Mutating a minibinder against a Micromonospora serpin

The target is proteinase inhibitor I4 serpin from Micromonospora, possibly a single domain of it.

Target sequence: MPFARRTATLALAAVLGGLAAPASPAQAAPRPGPETPSVLLLTVDDGAGLRATVLTCGPTGGLHPDPITACRLVARVDGDLDALDVDGAPCTSQYDPVVARAVGIWQDRPVSYTRTFGNACLMQRTTASLFTF

Starting binder: QKADFSKLDDKNPKESLEKFLEALERGAPPGMEKMKKPRRKLREILEKDPDFAKDFPGFLKSIGKQLEERMEKGEATEAQRELYRLLFEQ

The two are predicted to dock like this:
């Protein structure tokens, strides 16, 4: 049975540590529990004012106007918001900067995110509805 | 029912954070019935984030305005009304 193909690193675990079944987590990524609560405090500062919301996931909710979509967006990048890049419709190059911030917990891991976008269109193009509130 | 931002405006960010975390611990936020489990970890993350400390008074003001608008329109949930009460009416 070709069990080694499941993870190439598993064949190396044939080192016969034996009882080292899950004992060698150094090579395994942490397993987020799907029911582990996540809480993100989100802000957008566009120079005219600060807008803010709270997003919860596992269970989905908070004050975000579309928390189901927002939780899916964050899950797609496993909480690494710097990796968000939806690549939506084209934007003008008008410079009207907005600062998006997120801080909190994604499935037991800390989140601290800050990014300045050249305008709100670029923010929405990159982050979809996550910072739309 | 308008938020009393003067009571929050005089507080440093740490005091405002403590009041927010107390509201969360009381189970007031929508969808947060299990929030108590990660509360300690959330406090630690927020206290170490210098950008959040600068933004937190504005964060609370924005939340308060949104809750007031929902309550005035009759669109606030019970959890949202409880969150408002805990943050702004004490």
């Amino acid at each position: 049975m070709p069990f080694a193909r499941r993870t190439a690193t598993l064949a190396l675990a044939a080192v016969l540590g034996g009882l080292a079944a899950p004992a060698s987590p150094a090579q395994a990524a942490p397993r987020p529990g799907p029911e582990t609560p996540s809480v993100l405090l989100l802000t957008v500062d566009d120079g005219a004012g600060l807008r803010a919301t709270v997003l919860t996931c596992g269970p989905t909710g908070g004050l975000h106007p579309d928390p189901i979509t927002a939780c899916r967006l964050v899950a797609r990048v496993d909480g690494d918001l710097d990796a968000l890049d939806v690549d939506g419709a084209p934007c003008t190059s008008q410079y009207d900067p907005v600062v998006a911030r997120a801080v909190g917990i994604w499935q037991d891991r800390p989140v601290s995110y800050t990014r300045t976008f050249g305008n709100a269109c670029l923010m929405q193009r990159t982050t979809a509805s996550l910072f739309t509130f | 029912q308008k938020a009393d931002f003067s009571k929050l405006d005089d507080k440093n960010p740490k005091e405002s954070l403590e009041k927010f975390l107390e509201a969360l611990e009381r189970g007031a936020p929508p969808g947060m019935e299990k929030m108590k489990k990660p509360r300690r970890k959330l406090r630690e993350i927020l206290e170490k984030d210098p950008d959040f400390a600068k933004d937190f008074p504005g964060f609370l003001k924005s939340i308060g305005k949104q809750l007031e608008e929902r309550m005035e329109k009759g669109e606030a949930t019970e959890a949202q009304r409880e969150l408002y009460r805990l943050l702004f009416e004490q």

All the structures and binding outcomes here came from computation, not measurement.

The first step was P30S + K41S + L46A + F59Y. P30 had no stable contact, while K41 touched the target's I105 and D108, L46 its L41 and V103, and F59 its L41, T43, A52 and V54. Predicted affinity fell sharply, so the starting binder remained the incumbent. The variant had no reliable pose, perhaps because several nonpolar contacts were disturbed at once.

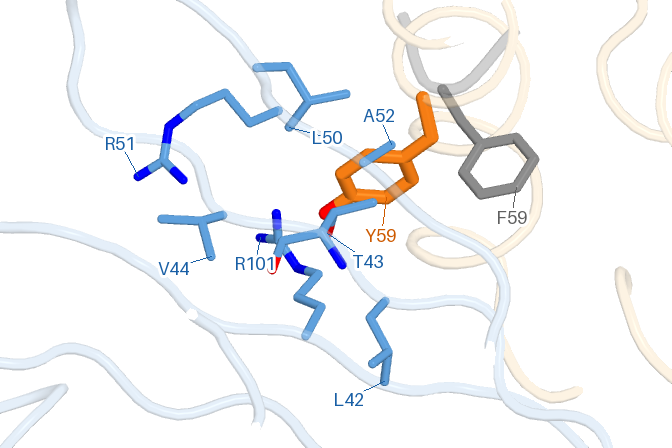
F59Y overlaid on the earlier pose near the target's T43, R51 and A52, with the old side chain gray, the new one orange and target residues blue. In every panel, a dashed line is a polar contact in that particular model; the text counts only contacts that most of the models share.

Next came I45->A in helix 3, where isoleucine lay against the target's I105 and P110. The binder was predicted to bind more readily and became the incumbent. Alanine only grazed those residues and nearby V103 and G104. A smaller side chain may have let the helix settle more comfortably against the strand.

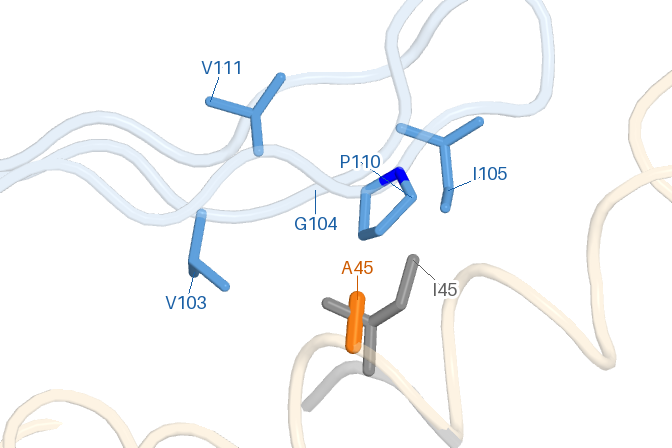
I45->A beside the target's G104, I105 and P110.

F20H + K34R + L42I + L46F followed. K34 barely reached the target, while F20, L42 and L46 together covered its V39, L41, V54 and V103 to I105. The modelled interface became much weaker, and the incumbent stayed. No dependable pose emerged. Altering the shape and polarity of this hydrophobic cluster probably hurt, though no single mutation could be blamed.

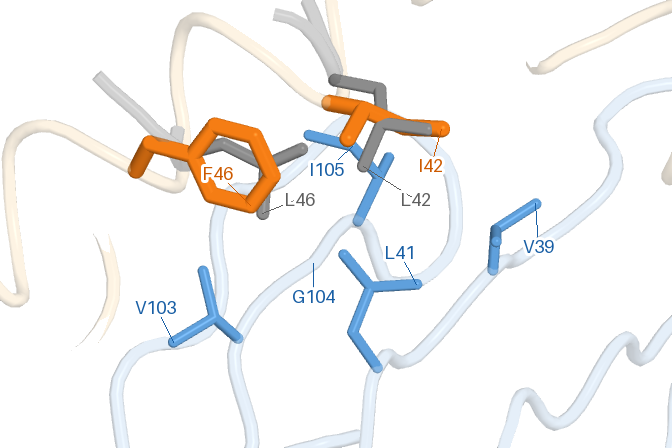
L42I + L46F near the target's V39, L41 and V103.

G27->L added a side chain in helix 2, where glycine had no lasting contact. The variant was predicted to bind more loosely and was dropped. Leucine just brushed the target's G62, while binder D51 lost its salt bridge to target R101 and binder L67 left target L63. In this background, the bulk seemed to cost more than it gained.

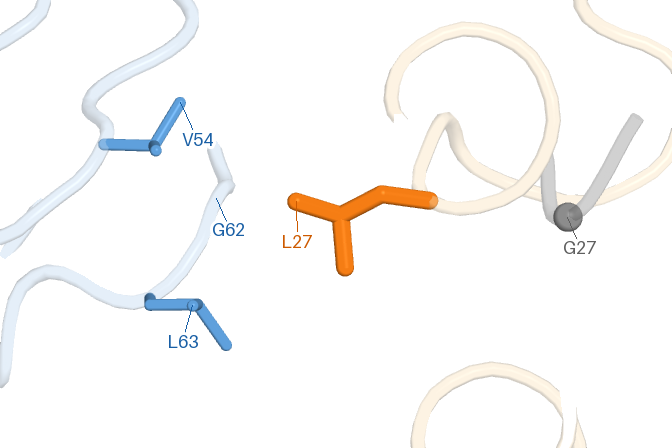
G27->L near the target's V54, G62 and L63, with the old binder overlaid on the new pose.

In P30I + D55L + I63V, the loop proline had no regular partner, D55 formed a salt bridge with the target's R101, and I63 touched its A52, T53 and L63. The result was a tighter binder in the prediction, and the new incumbent. I30 reached the target's P37 and P59, L55 lay against R101, and V63 kept only L63. New nonpolar contact, including along the arginine's carbon chain, may have outweighed the losses, but the credit belonged to the set.

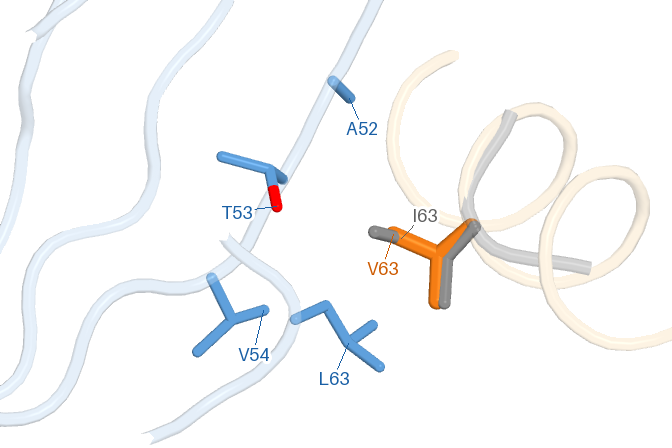
I63->V beside the target's A52, T53 and L63.

The next step was K37R + A45Y + F59M + V63I. K37 paired with the target's D108, A45 touched its G104, F59 its L41 and A52 to V54, and V63 its L63. This variant plausibly bound far worse, by the computation, and was discarded. R37 kept the salt bridge, Y45 reached target I105 and P110, M59 lost T53 and V54, and I63 shifted to A52. Renewed bulk at 45 and the missing ring at 59 were both suspects.

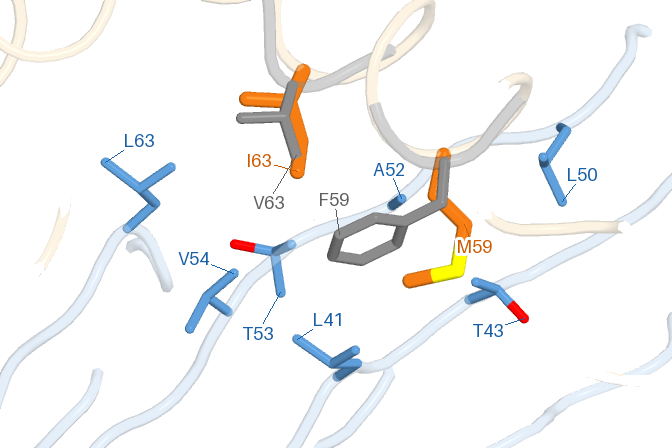
F59M + V63I near the target's L41, A52, V54 and L63.

G27L + A28L + F52M + Q66K changed two positions without steady contacts, along with F52, which touched the target's L41 and V103, and Q66, which hydrogen-bonded to its A52 backbone. Predicted affinity improved, and all four were carried forward. L27 met target L63, L28 covered T56 and P59, M52 kept V103, and K66 lost the hydrogen bond. The leucines probably extended the nonpolar interface. Since G27->L had hurt alone, its value apparently depended on the surrounding residues.

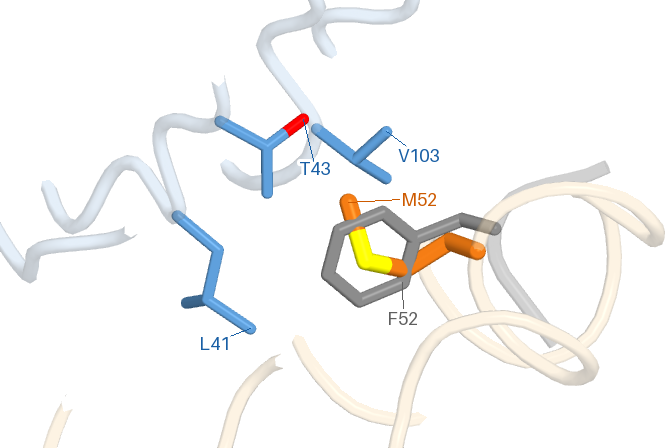
F52->M beside the target's L41, T43 and V103.

L42->K replaced a helix 3 leucine resting on the target's V39 and G104. The binder was expected to bind far less readily, leaving the incumbent in place. No convincing pose was found, most likely because a charge in this hydrophobic patch would give up water without gaining a partner.

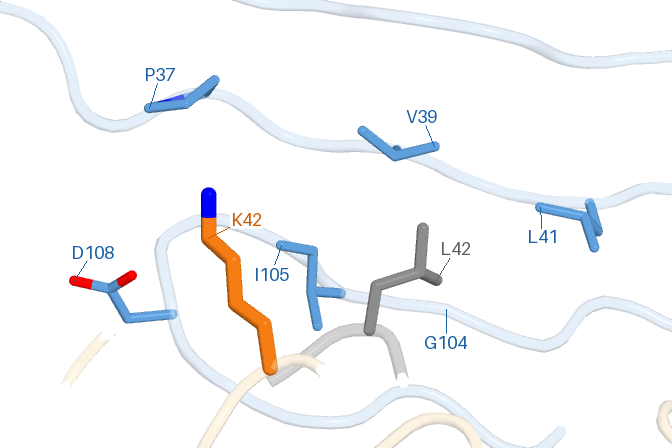
L42->K overlaid on the earlier pose near the target's V39, L41 and G104.

F20M + L24I + L27R reworked helix 2, where F20 touched the target's L41 and V54, L24 its V39, and L27 its L63. The computed interface weakened greatly, and the variant was set aside. Its pose was again uncertain. Losing the ring or placing a charge beside target L63 could each have contributed.

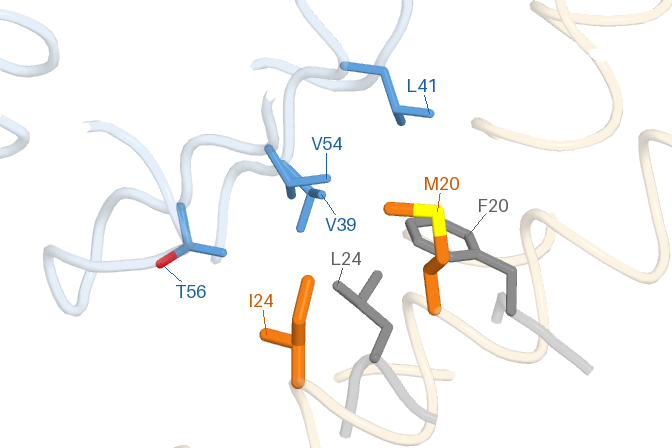
F20M + L24I near the target's V39, L41 and V54.

Then came L27A + M52F + K66Q + L83F. L27 touched the target's L63 and M52 its V103, while K66 and L83 made only glancing contacts. The variant was predicted to bind about as before, so the incumbent stood. F52 regained target L41, Q66 recovered the backbone hydrogen bond and F83 leaned on target L63, but binder positions 27 and 28 lost their contacts. Gains and losses may have cancelled.

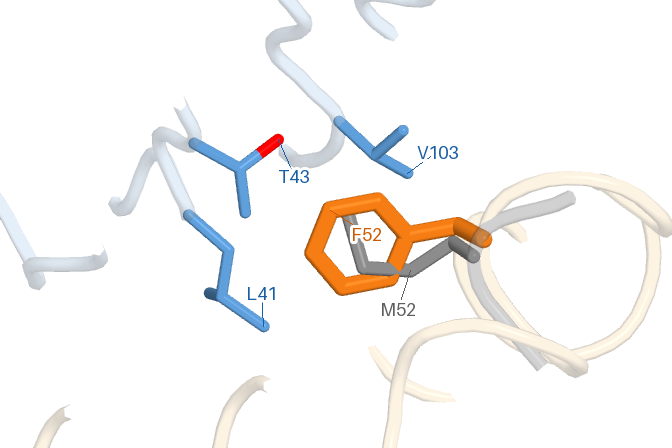
M52->F beside the target's L41, T43 and V103.

P38->L replaced a helix 3 proline that touched the target's P37. This gave a tighter predicted binder, which became the incumbent. Leucine bridged target V39 and I105, while binder K41 gained target I105 and binder L42 gained target L41. It probably filled out the hydrophobic patch, and removing proline may also have steadied the helix.

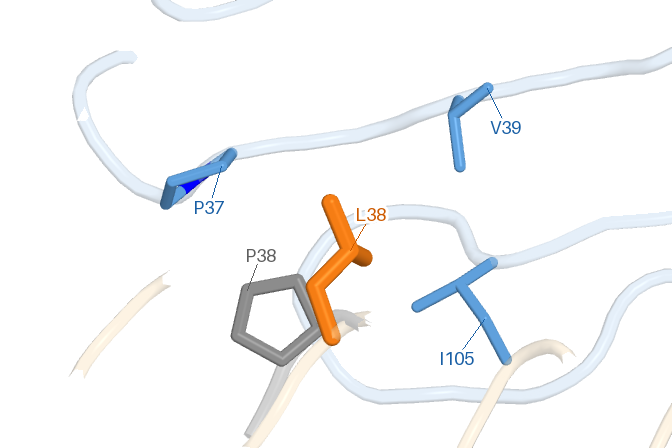
P38->L among the target's P37, V39 and I105.

F59->I changed the helix 4 residue spanning the target's L41, A52 and V54. The model suggested worse binding, and phenylalanine stayed. Isoleucine touched target T43 and A52 but missed L41 and V54. The shorter, branched side chain apparently could not cover the strands as the ring did.

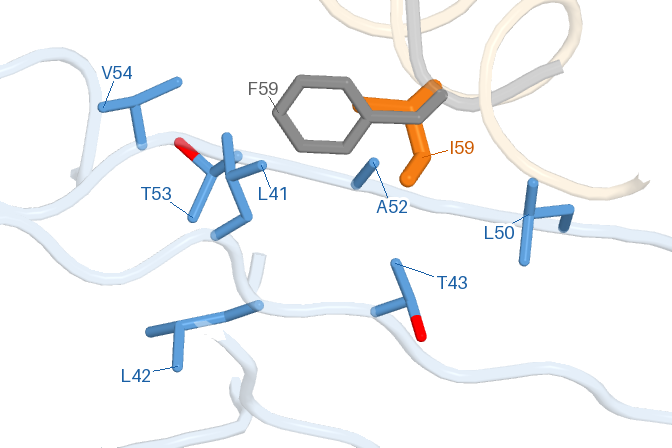
F59->I near the target's L41, T43, A52 and V54.

D51->E lengthened an acidic side chain that skimmed the target's R101 and T114. Predicted affinity was essentially unchanged, and the incumbent was retained. Glutamate lay against R101 without forming a salt bridge, suggesting that extra reach offered little here.

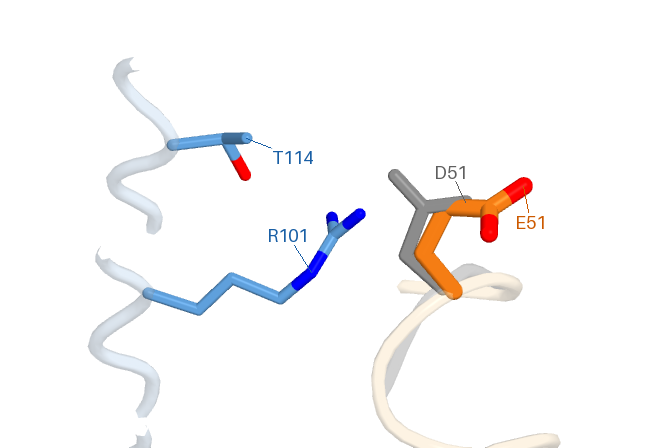
D51->E beside the target's R101 and T114.

L27F + R70E + Q80E changed residues that all touched the target's L63. L27 also reached its V54 and G62, and R70 hydrogen-bonded to the L63 backbone. The binder was predicted to bind less readily and was not kept. F27 lost V54, E80 stayed on L63, and E70 lost contact. Glutamate cannot normally donate a hydrogen bond as arginine does, which may explain part of the decline.

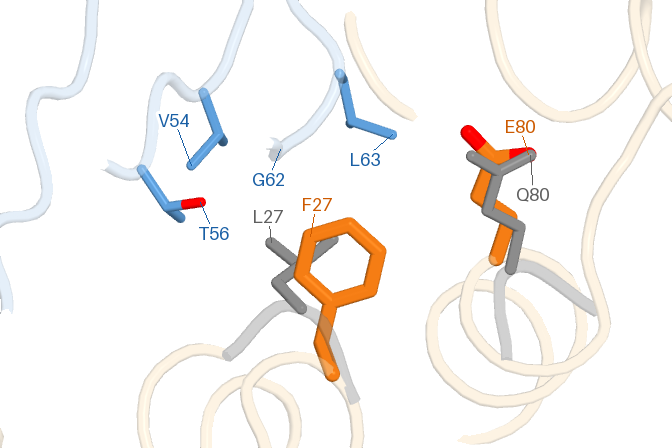
L27F + Q80E around the target's V54, G62 and L63.

L27G + L38P + V63I + K66Q restored starting residues. L27 covered the target's V54, G62 and L63, and L38 its V39 and I105, while V63 and K66 barely made contact. The modelled interface became weaker, so the incumbent held. I63 and Q66 recovered their original contacts, but G27 had none, P38 fell back to target P37, and binder L28 disengaged. The leucines' packing seemed to matter more than what was regained.

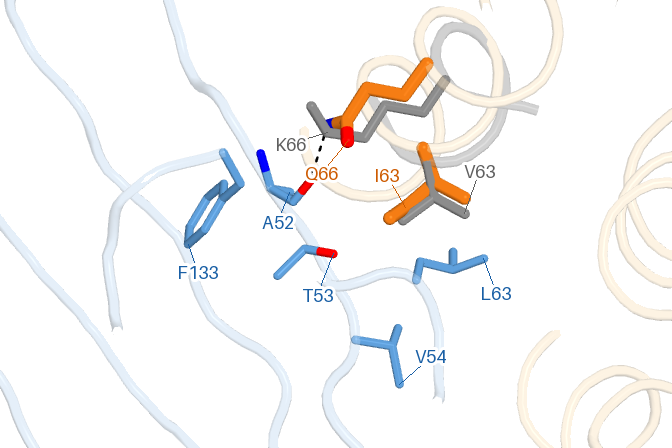
V63I + K66Q near the target's A52, T53 and L63.

In L28Y + K34L + F59Y, the old residues touched the target's T56 and P59, its P37, and its L41, A52 and V54, respectively. The variant was predicted to bind far more loosely and was rejected. The pose shifted, and none of the new side chains held a contact. Tyrosine's hydroxyl may suit the nonpolar site under position 59 poorly, though it was never tried alone.

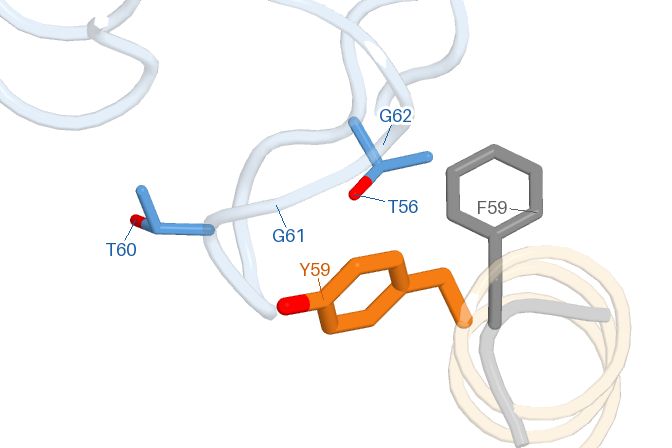
F59->Y near the target's T56, T60, G61 and G62, with the old binder overlaid on the new pose.

The best design was the incumbent established by P38->L, with a confidently modelled interface and far better predicted binding than the start. It carried G27L + A28L + P30I + P38L + I45A + F52M + D55L + I63V + Q66K.

Final binder: QKADFSKLDDKNPKESLEKFLEALERLLPIGMEKMKKLRRKLREALEKDPDMAKLFPGFLKSVGKKLEERMEKGEATEAQRELYRLLFEQ

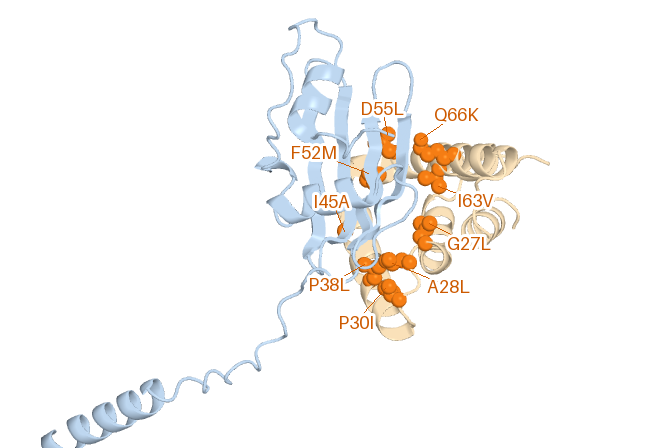
The final complex, with the target pale blue, the binder pale orange and side chains that differ from the start as orange spheres.

The predictions favor hydrophobic coverage of the target's strands at V39, L41, A52, V54, V103 and I105. In the binder, that means leucine at 38 and 42, phenylalanine at 59 and a small residue at 45. F20 and L46 also look worth keeping, though they were only changed in groups. Aliphatic residues at 27, 28 and 30 appear to extend coverage to target L63, T56, P59 and P37, given suitable neighbors. At the edges, the best design kept binder K37 and K41 on target D108, and binder R70 on the target's L63 backbone.

The predictions argue against a charge at binder position 42, isoleucine at 59, a return to proline at 38, and reshaping several central hydrophobic residues at once. More tentatively, they disfavor tyrosine or methionine at 59 and an acidic residue at 70.